# A helical minibinder against a START-like domain protein

The starting design is an 81-residue minibinder that lays its first helix against a START-like domain-containing protein from Prevotellaceae.

Target: MSKQQVLIERELQSNSKDRIWSIISDTDKLSRWIADEIQEEGKKLHFIWGDLQSSHDSRMATIAKKVKYHYIRLKWTDEEDPNAFLELRMEKSSISDNYVLFITDFAEPDDIDTMEDLWADNLDRLHQFSGL

Starting design: QPSLSYLKRRLYRLRIQLFFLRRRFGKKAKKRAKKKKGGSASSAASLYEYLTEEEIEAIEALEDEIEAMEEMVEEEEEAQQ

Predicted structure:
């Protein structure tokens, strides 16, 4: 009963490691593109989509690993597959000198297309708020 | 007249709702598949066999709503060219 790994990558229009690190690790920045609100308490992140005072969906993650200027890895607390995680990783392109964002996520085969649509939406939101 | 920004936020929210709905119903389908086959029915192709008619209808209704919203977004984008 293993989920399949989904890898999404996007070259970002910046060579600033501080800027890229902030968009993948700063909860205030993350709430601009991968959710509607994120509440942080210690190593736990409460992701919220919609409005807390009306119809919303939510999911809790723990920060499994955080390596500055490289990646943040999250594990959803409700995840049944022990090998599944969410990872946001930044690596500098040797060709363009820009950073490339690598997103590793996991989905059942039937959900892969929906997950890819959602990450495309998230990346569009990232571009709209940050220009990246 | 709703703005393109509003339509895109609505579409995003609908896709999130579909993701959570499929995850919830998928868990139920896996549980039913395990009870019936002793744990061998975890393949993606077989899970639809274990959804109820009501669950399938709920998924399809949301997919239809998403498709309609996608058309509205496309129409609004063309109108703003």
């Amino acid at each position: 009963m293993s989920k399949q790994q989904v890898l999404i990558e996007r070259e970002l229009q910046s060579n600033s490691k501080d800027r890229i690190w902030s968009i993948i690790s700063d909860t205030d920045k993350l709430s601009r593109w991968i959710a509607d609100e994120i509440q942080e308490e210690g190593k736990k992140l409460h992701f919220i989509w919609g409005d807390l005072q009306s119809s919303h969906d939510s999911r809790m993650a723990t920060i499994a690993k955080k390596v500055k200027y490289h990646y943040i890895r999250l594990k959803w607390t409700d995840e049944e597959d022990p090998n599944a995680f969410l990872e946001l990783r930044m690596e500098k392109s040797s060709i363009s000198d820009n950073y490339v964002l690598f997103i590793t996520d996991f989905a059942e085969p039937d959900d892969i297309d929906t997950m890819e649509d959602l990450w495309a939406d998230n990346l569009d939101r990232l571009h709209q708020f940050s220009g990246l | 007249q709703p703005s393109l920004s509003y339509l895109k936020r609505r579409l995003y929210r609908l896709r999130i709702q579909l993701f959570f709905l499929r995850r919830r119903f998928g868990k139920k389908a896996k549980k039913r598949a395990k009870k019936k086959k002793g744990g061998s029915a975890s393949s993606a192709a077989s899970l639809y066999e274990y959804l109820t008619e009501e669950e399938i209808e709920a998924i399809e209704a949301l997919e239809d709503e998403i498709e309609a919203m996608e058309e509205m977004v496309e129409e609004e984008e063309e109108a703003q060219q």

Binder Y12, I16 and F20 gather around target W49, while binder F19 rests on target L118. Around this hydrophobic center, binder R13, R15, R23 and K30 form salt bridges with target D57, D121, D78 and E108, respectively.

All structures and binding effects here are predicted by computation, not measured at the bench. Each trial mutates the parent, meaning the best binder design so far.

## Helix 1 and its surroundings

Q: What does A44->N, in helix 2, do?

A: It is predicted to diminish binding sharply. Alanine only grazes target D110, and with asparagine the binder has no reliable placement. So faint a contact does not explain the loss.

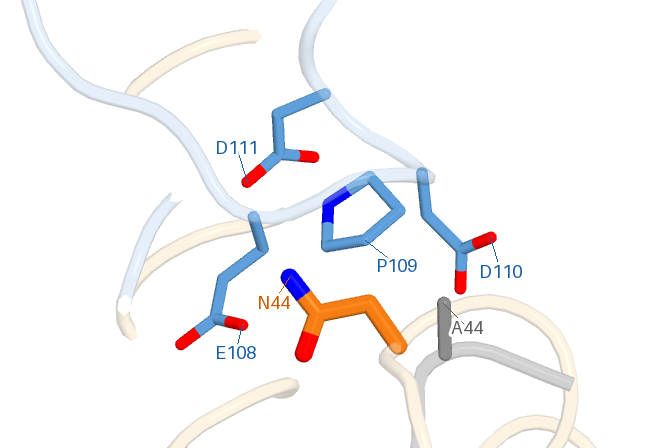
A44->N overlaid on the parent's pose, with the old side chain gray, the new one orange, and target E108, P109, D110 and D111 blue. Dashes in these pictures mark polar contacts in a single prediction; a bond that most other predictions lack is treated as absent in the text.

Q: How does Y12->Q, in helix 1, fare?

A: It scores far below the parent. Tyrosine hydrogen-bonds to target W49, N122 and R125 and lies against L118. The glutamine variant has no dependable pose, perhaps because this parent needs the ring's broad contact.

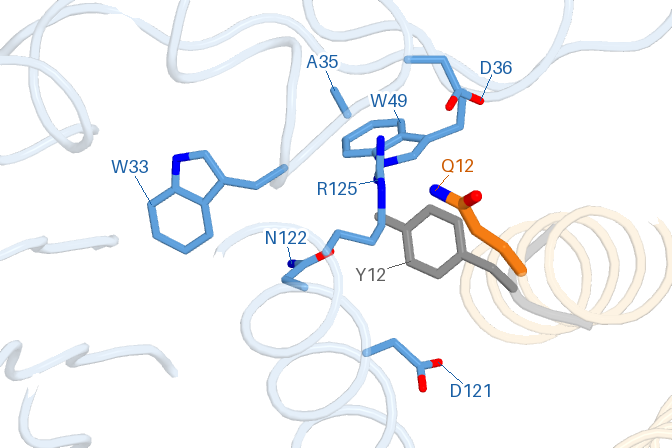
Y12->Q overlaid on the parent's pose, near target W49, N122 and R125.

Q: What follows from F20->R, two turns along?

A: A much weaker binder is expected. Phenylalanine nestles against target W49, D57, S58 and R59, whereas the variant's position is uncertain. Arginine probably sacrifices aromatic packing while bringing positive charge near target R59.

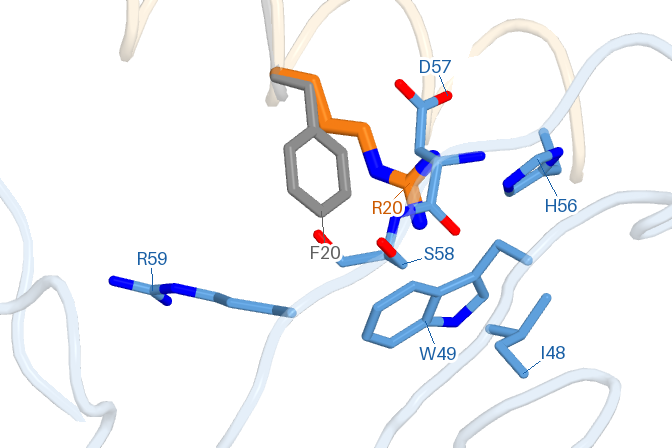
F20->R overlaid on the parent's pose, near target W49, D57 and R59.

Q: What about K30->Q, late in helix 1?

A: The mutation is predicted to be strongly deleterious. Lysine pairs with target E108, a salt bridge that uncharged glutamine cannot make, and no convincing complex emerges. This parent may depend on that attraction.

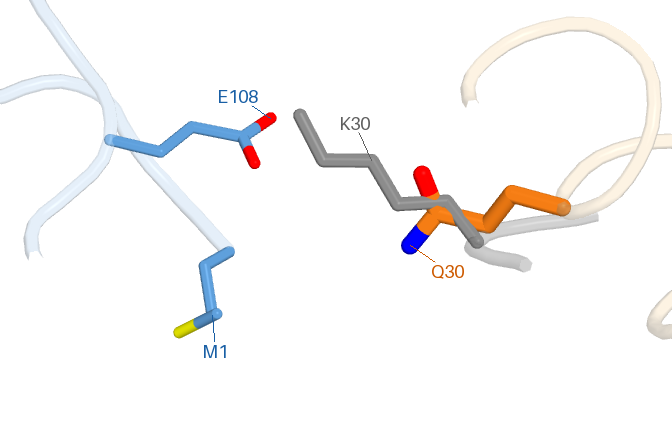
K30->Q with target M1 and E108.

Q: How does R13->K, in helix 1, compare?

A: It scores far below the parent. Arginine bridges to target D57 and leans on W49 and G50. Lysine keeps the charge but lacks the flat guanidinium group, which may be why the binder no longer settles into a clear pose.

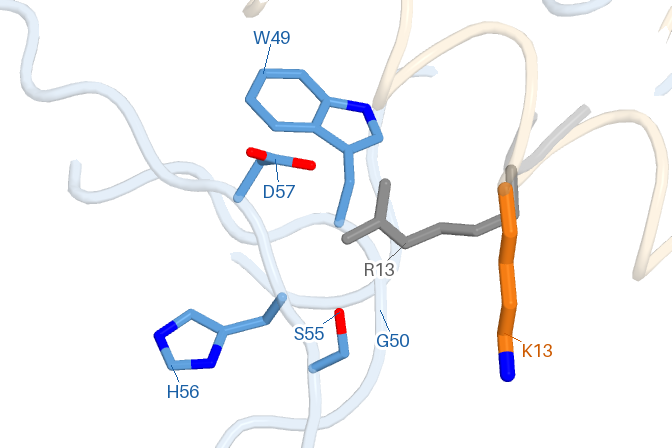
R13->K overlaid on the parent's pose, near target W49, G50 and D57.

## Beside the target's D57 strand

Q: What does Q17->F, midway along helix 1, do?

A: It is predicted to boost binding and is carried forward. Glutamine brushes target S55 and D57, and phenylalanine brushes only D57, so local contacts do not explain the gain. Elsewhere, binder R15 adds a salt bridge to target D117, and binder K30 switches from target E108 to E80.

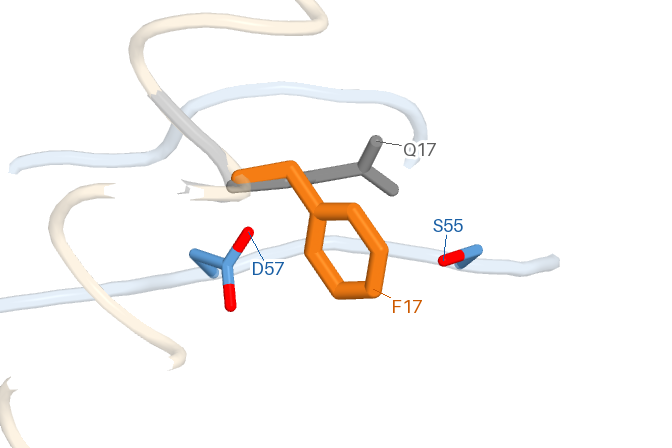
Q17->F with target S55 and D57.

Q: How does F20->L fare in this new parent?

A: It is expected to be a far weaker binder. The ring's fit against target W49 and D57 through R59 gives way to an uncertain pose. Leucine is also hydrophobic, so shape appears to matter.

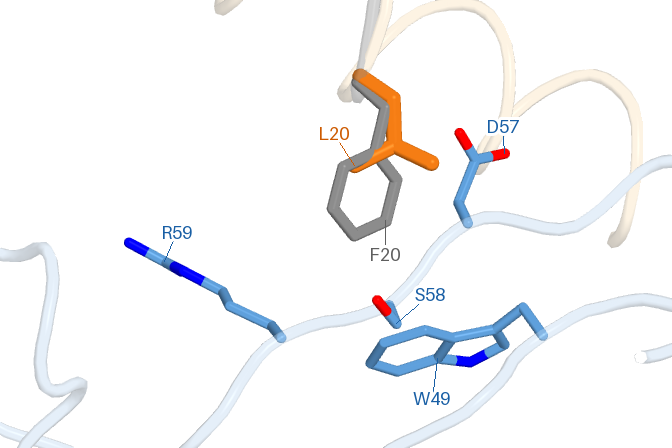
F20->L overlaid on the parent's pose, near target W49, S58 and R59.

Q: And F20->Y?

A: It is predicted to diminish binding greatly. Tyrosine still meets target W49, D57 and R59 but loses S58. Binder R15 lets go of target D117, and binder K30 returns from target E80 to E108, although binder Y12 and F19 gain some packing. The added hydroxyl may fit poorly and shift the helix.

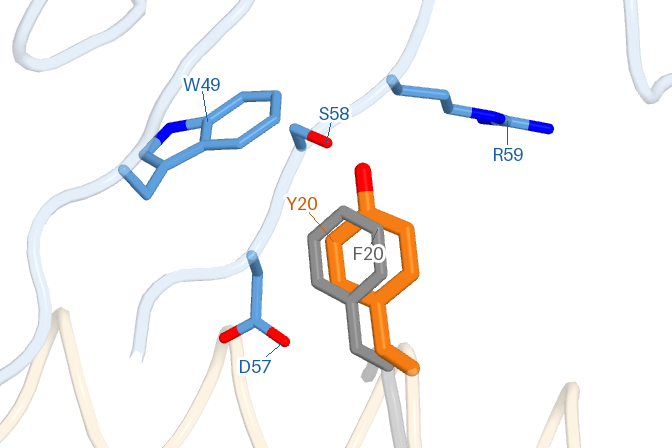
F20->Y with target W49, D57, S58 and R59.

## Along the target's helix and the interface rim

Q: What is the effect of G26->R, in helix 1?

A: It is predicted to be beneficial and joins F17 in the parent. Glycine has no lasting contact, whereas arginine lies against target E108 and forms salt bridges with D110 and D111. Binder F19 also reaches target D111 and M115, and binder R22 hydrogen-bonds to the backbone of target D110. A positive charge plausibly anchors the helix on this acidic patch.

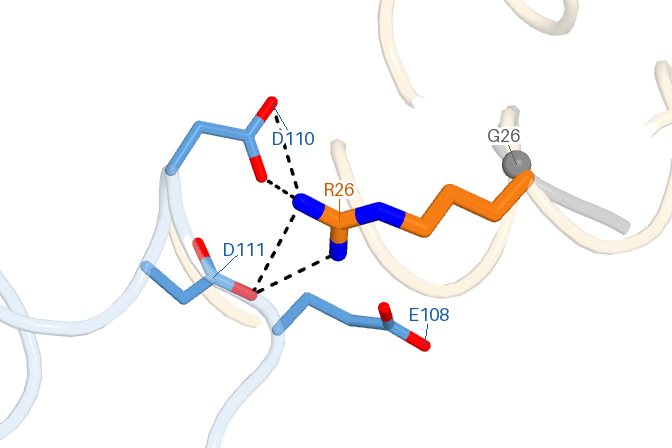
G26->R with target E108, D110 and D111.

Q: What does Y12->Q do in this parent?

A: This time it is predicted to be neutral. Glutamine gives up tyrosine's contacts with target W49, L118 and R125, keeps D121 and hydrogen-bonds to N122. Binder I16 also leaves target L118. With F17 and R26 present, the interface seems less reliant on the tyrosine, though the parent retains it.

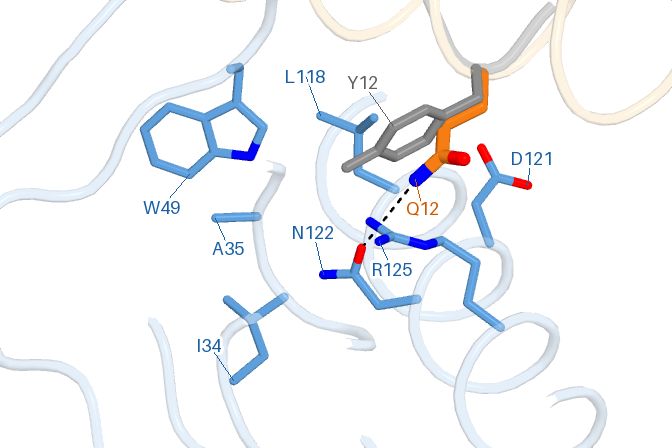
Y12->Q with target W49, D121, N122 and R125.

Q: How does S42->N, in a binder loop, compare?

A: It scores about level with the parent and is not kept. Serine skims target M1, and asparagine finds no regular partner, as fits a peripheral position.

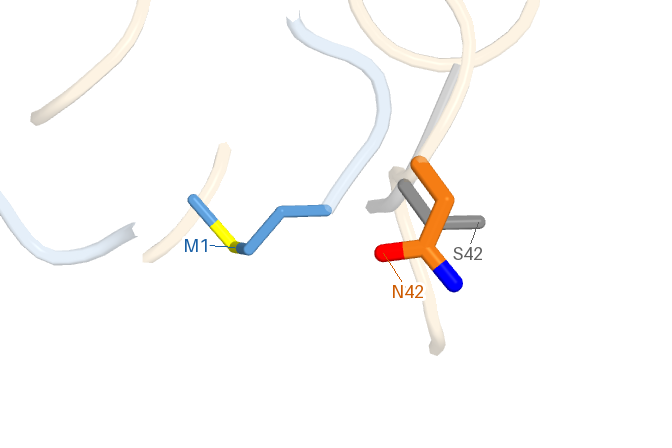
S42->N with target M1.

Q: What comes of F19->I, in helix 1?

A: Predicted binding hardly changes. Phenylalanine covers target D111, M115 and L118, while isoleucine meets D111 and T114. Binder R22 loses a hydrogen bond to target T114, but new packing by binder R13, R15 and R22 may compensate.

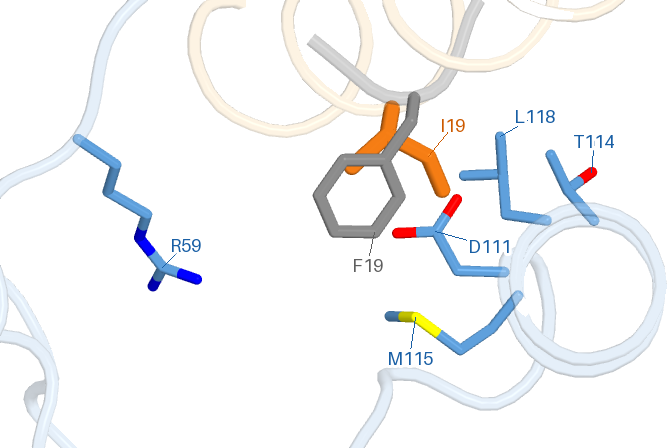
F19->I with target D111, T114, M115 and L118.

Q: How does R26->M fare?

A: It is predicted to be highly deleterious. The salt bridges to target D110 and D111 vanish, methionine makes no stable contact, and binder F19 slips off target D111. A long side chain without charge appears insufficient here.

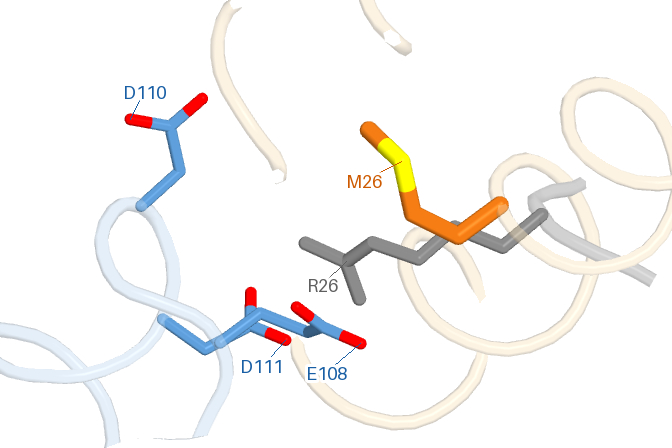
R26->M with target E108, D110 and D111.

Q: What about F19->H?

A: It is predicted to be neutral. Histidine keeps target L118 but not D111 or M115. Binder Y12 and R22 lose hydrogen bonds to target W49 and T114, respectively, perhaps offset by a new salt bridge from binder R22 to target D110.

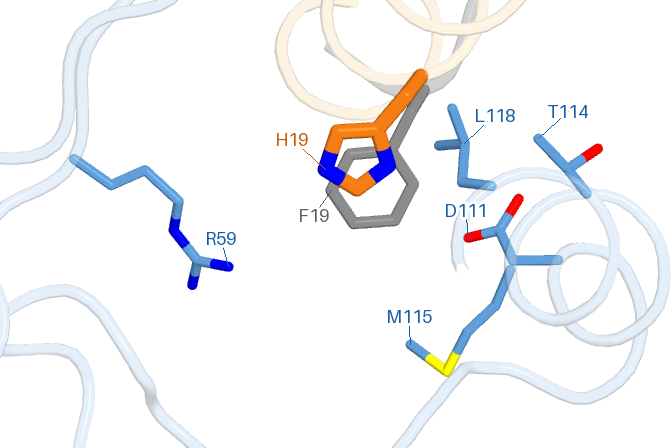
F19->H with target D111, M115 and L118.

## The acidic flanks and the surface between them

Q: What does K30->H do?

A: It scores about the same as the parent. The salt bridge to target E80 disappears, and histidine puts nothing in its place. Unlike the starting design, this parent has R26, which may secure this end of the helix.

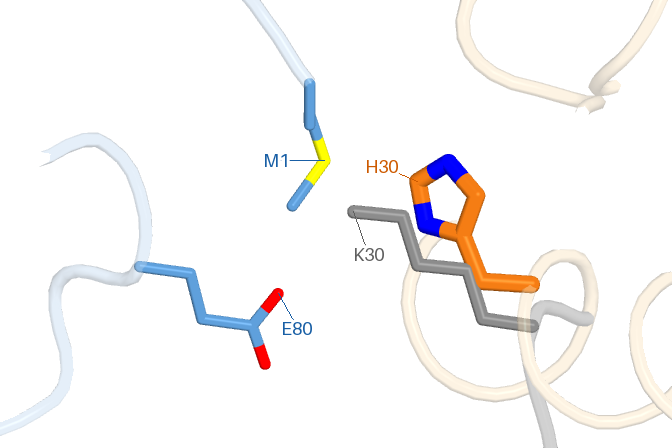
K30->H with target M1 and E80.

Q: How does R13->H compare?

A: The variant is expected to bind about as well. In this parent, arginine only grazes target D36 and G50, so there seems little to lose. Histidine hydrogen-bonds to target D36 without a clear advantage.

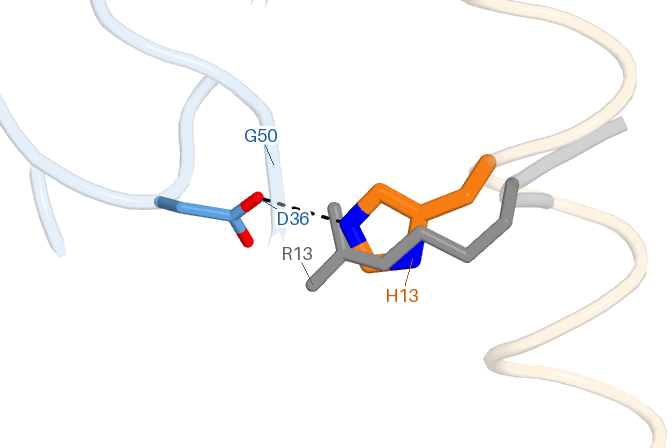
R13->H with target D36 and G50.

Q: What follows from R26->Y?

A: A weaker binder is expected. Tyrosine rests against target D110 and hydrogen-bonds to it, but cannot form arginine's salt bridges to D110 and D111. That partial hold may explain why the drop is smaller than with methionine.

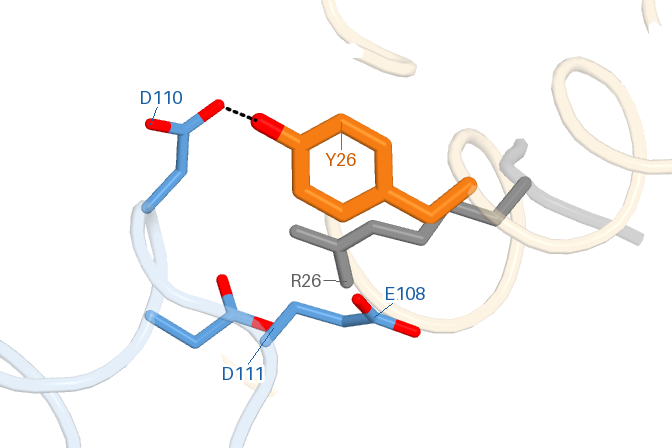
R26->Y with target E108, D110 and D111.

Q: What is the effect of F19->Y?

A: It is predicted to be neutral. Tyrosine stays on target L118 and releases D111 and M115, while binder R23 gains contact with target R59. Position 19 appears to tolerate a hydroxyl that position 20 does not.

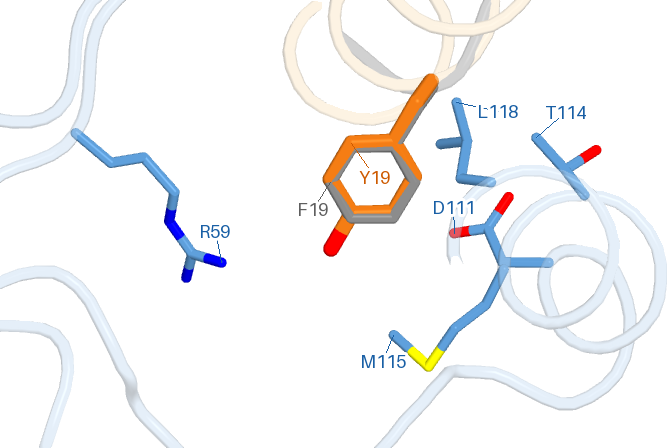
F19->Y with target R59, D111, M115 and L118.

Q: What does R13->K do in this parent?

A: It scores roughly even with the parent. Arginine's faint contacts with target D36 and G50 go, and lysine adds none. The same mutation is very costly in the starting design, probably because there the arginine is engaged with target D57 and W49.

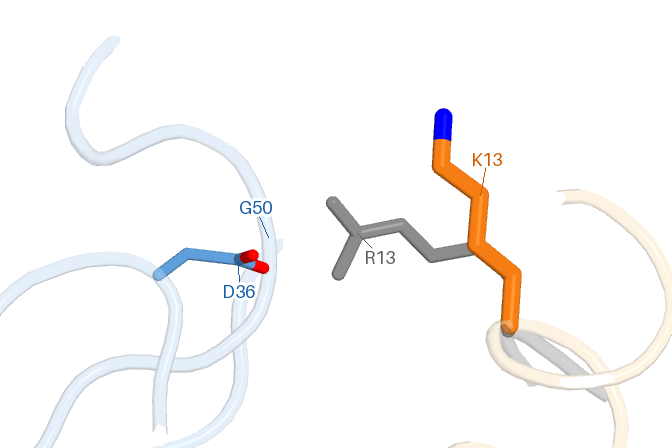
R13->K with target D36 and G50.

## The whole interface

The best design carries Q17->F and G26->R. It scores above the starting design, and its interface is predicted with confidence.

Final design: QPSLSYLKRRLYRLRIFLFFLRRRFRKKAKKRAKKKKGGSASSAASLYEYLTEEEIEAIEALEDEIEAMEEMVEEEEEAQQ

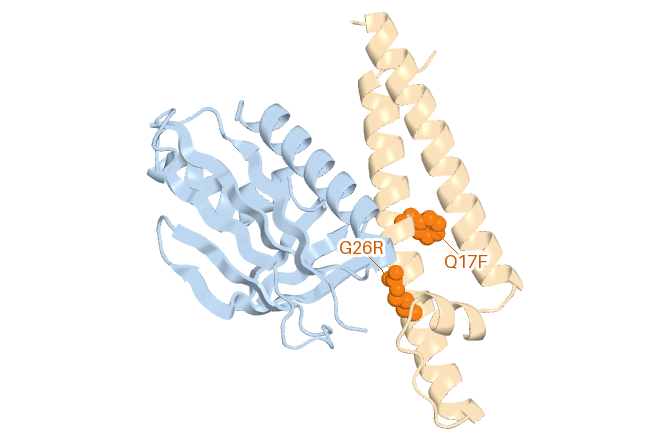
The final complex, with the target pale blue, the binder pale orange and the mutated side chains as orange spheres.

The predictions favor a helix with a hydrophobic center and positively charged flanks. Binder Y12, I16, F19 and F20 together cover target W49 and L118. Position 20 favors phenylalanine: arginine, leucine and tyrosine are all predicted to be strongly deleterious, though none is tested alongside R26. Position 19 also accepts isoleucine, histidine or tyrosine. Position 17 favors phenylalanine over glutamine, for no clear local reason.

On the flanks, binder R15 pairs with target D117 and D121, and binder R22 and R26 engage target D110 and D111. Position 26 favors arginine, with glycine, tyrosine and methionine best avoided. Asparagine at position 44 is also disfavored in the starting design.

Binder positions 12, 13 and 30 are sensitive at the start but tolerate the mutations tried once F17 and R26 are present. Without that support, the predictions favor keeping tyrosine at 12, arginine at 13 and lysine at 30.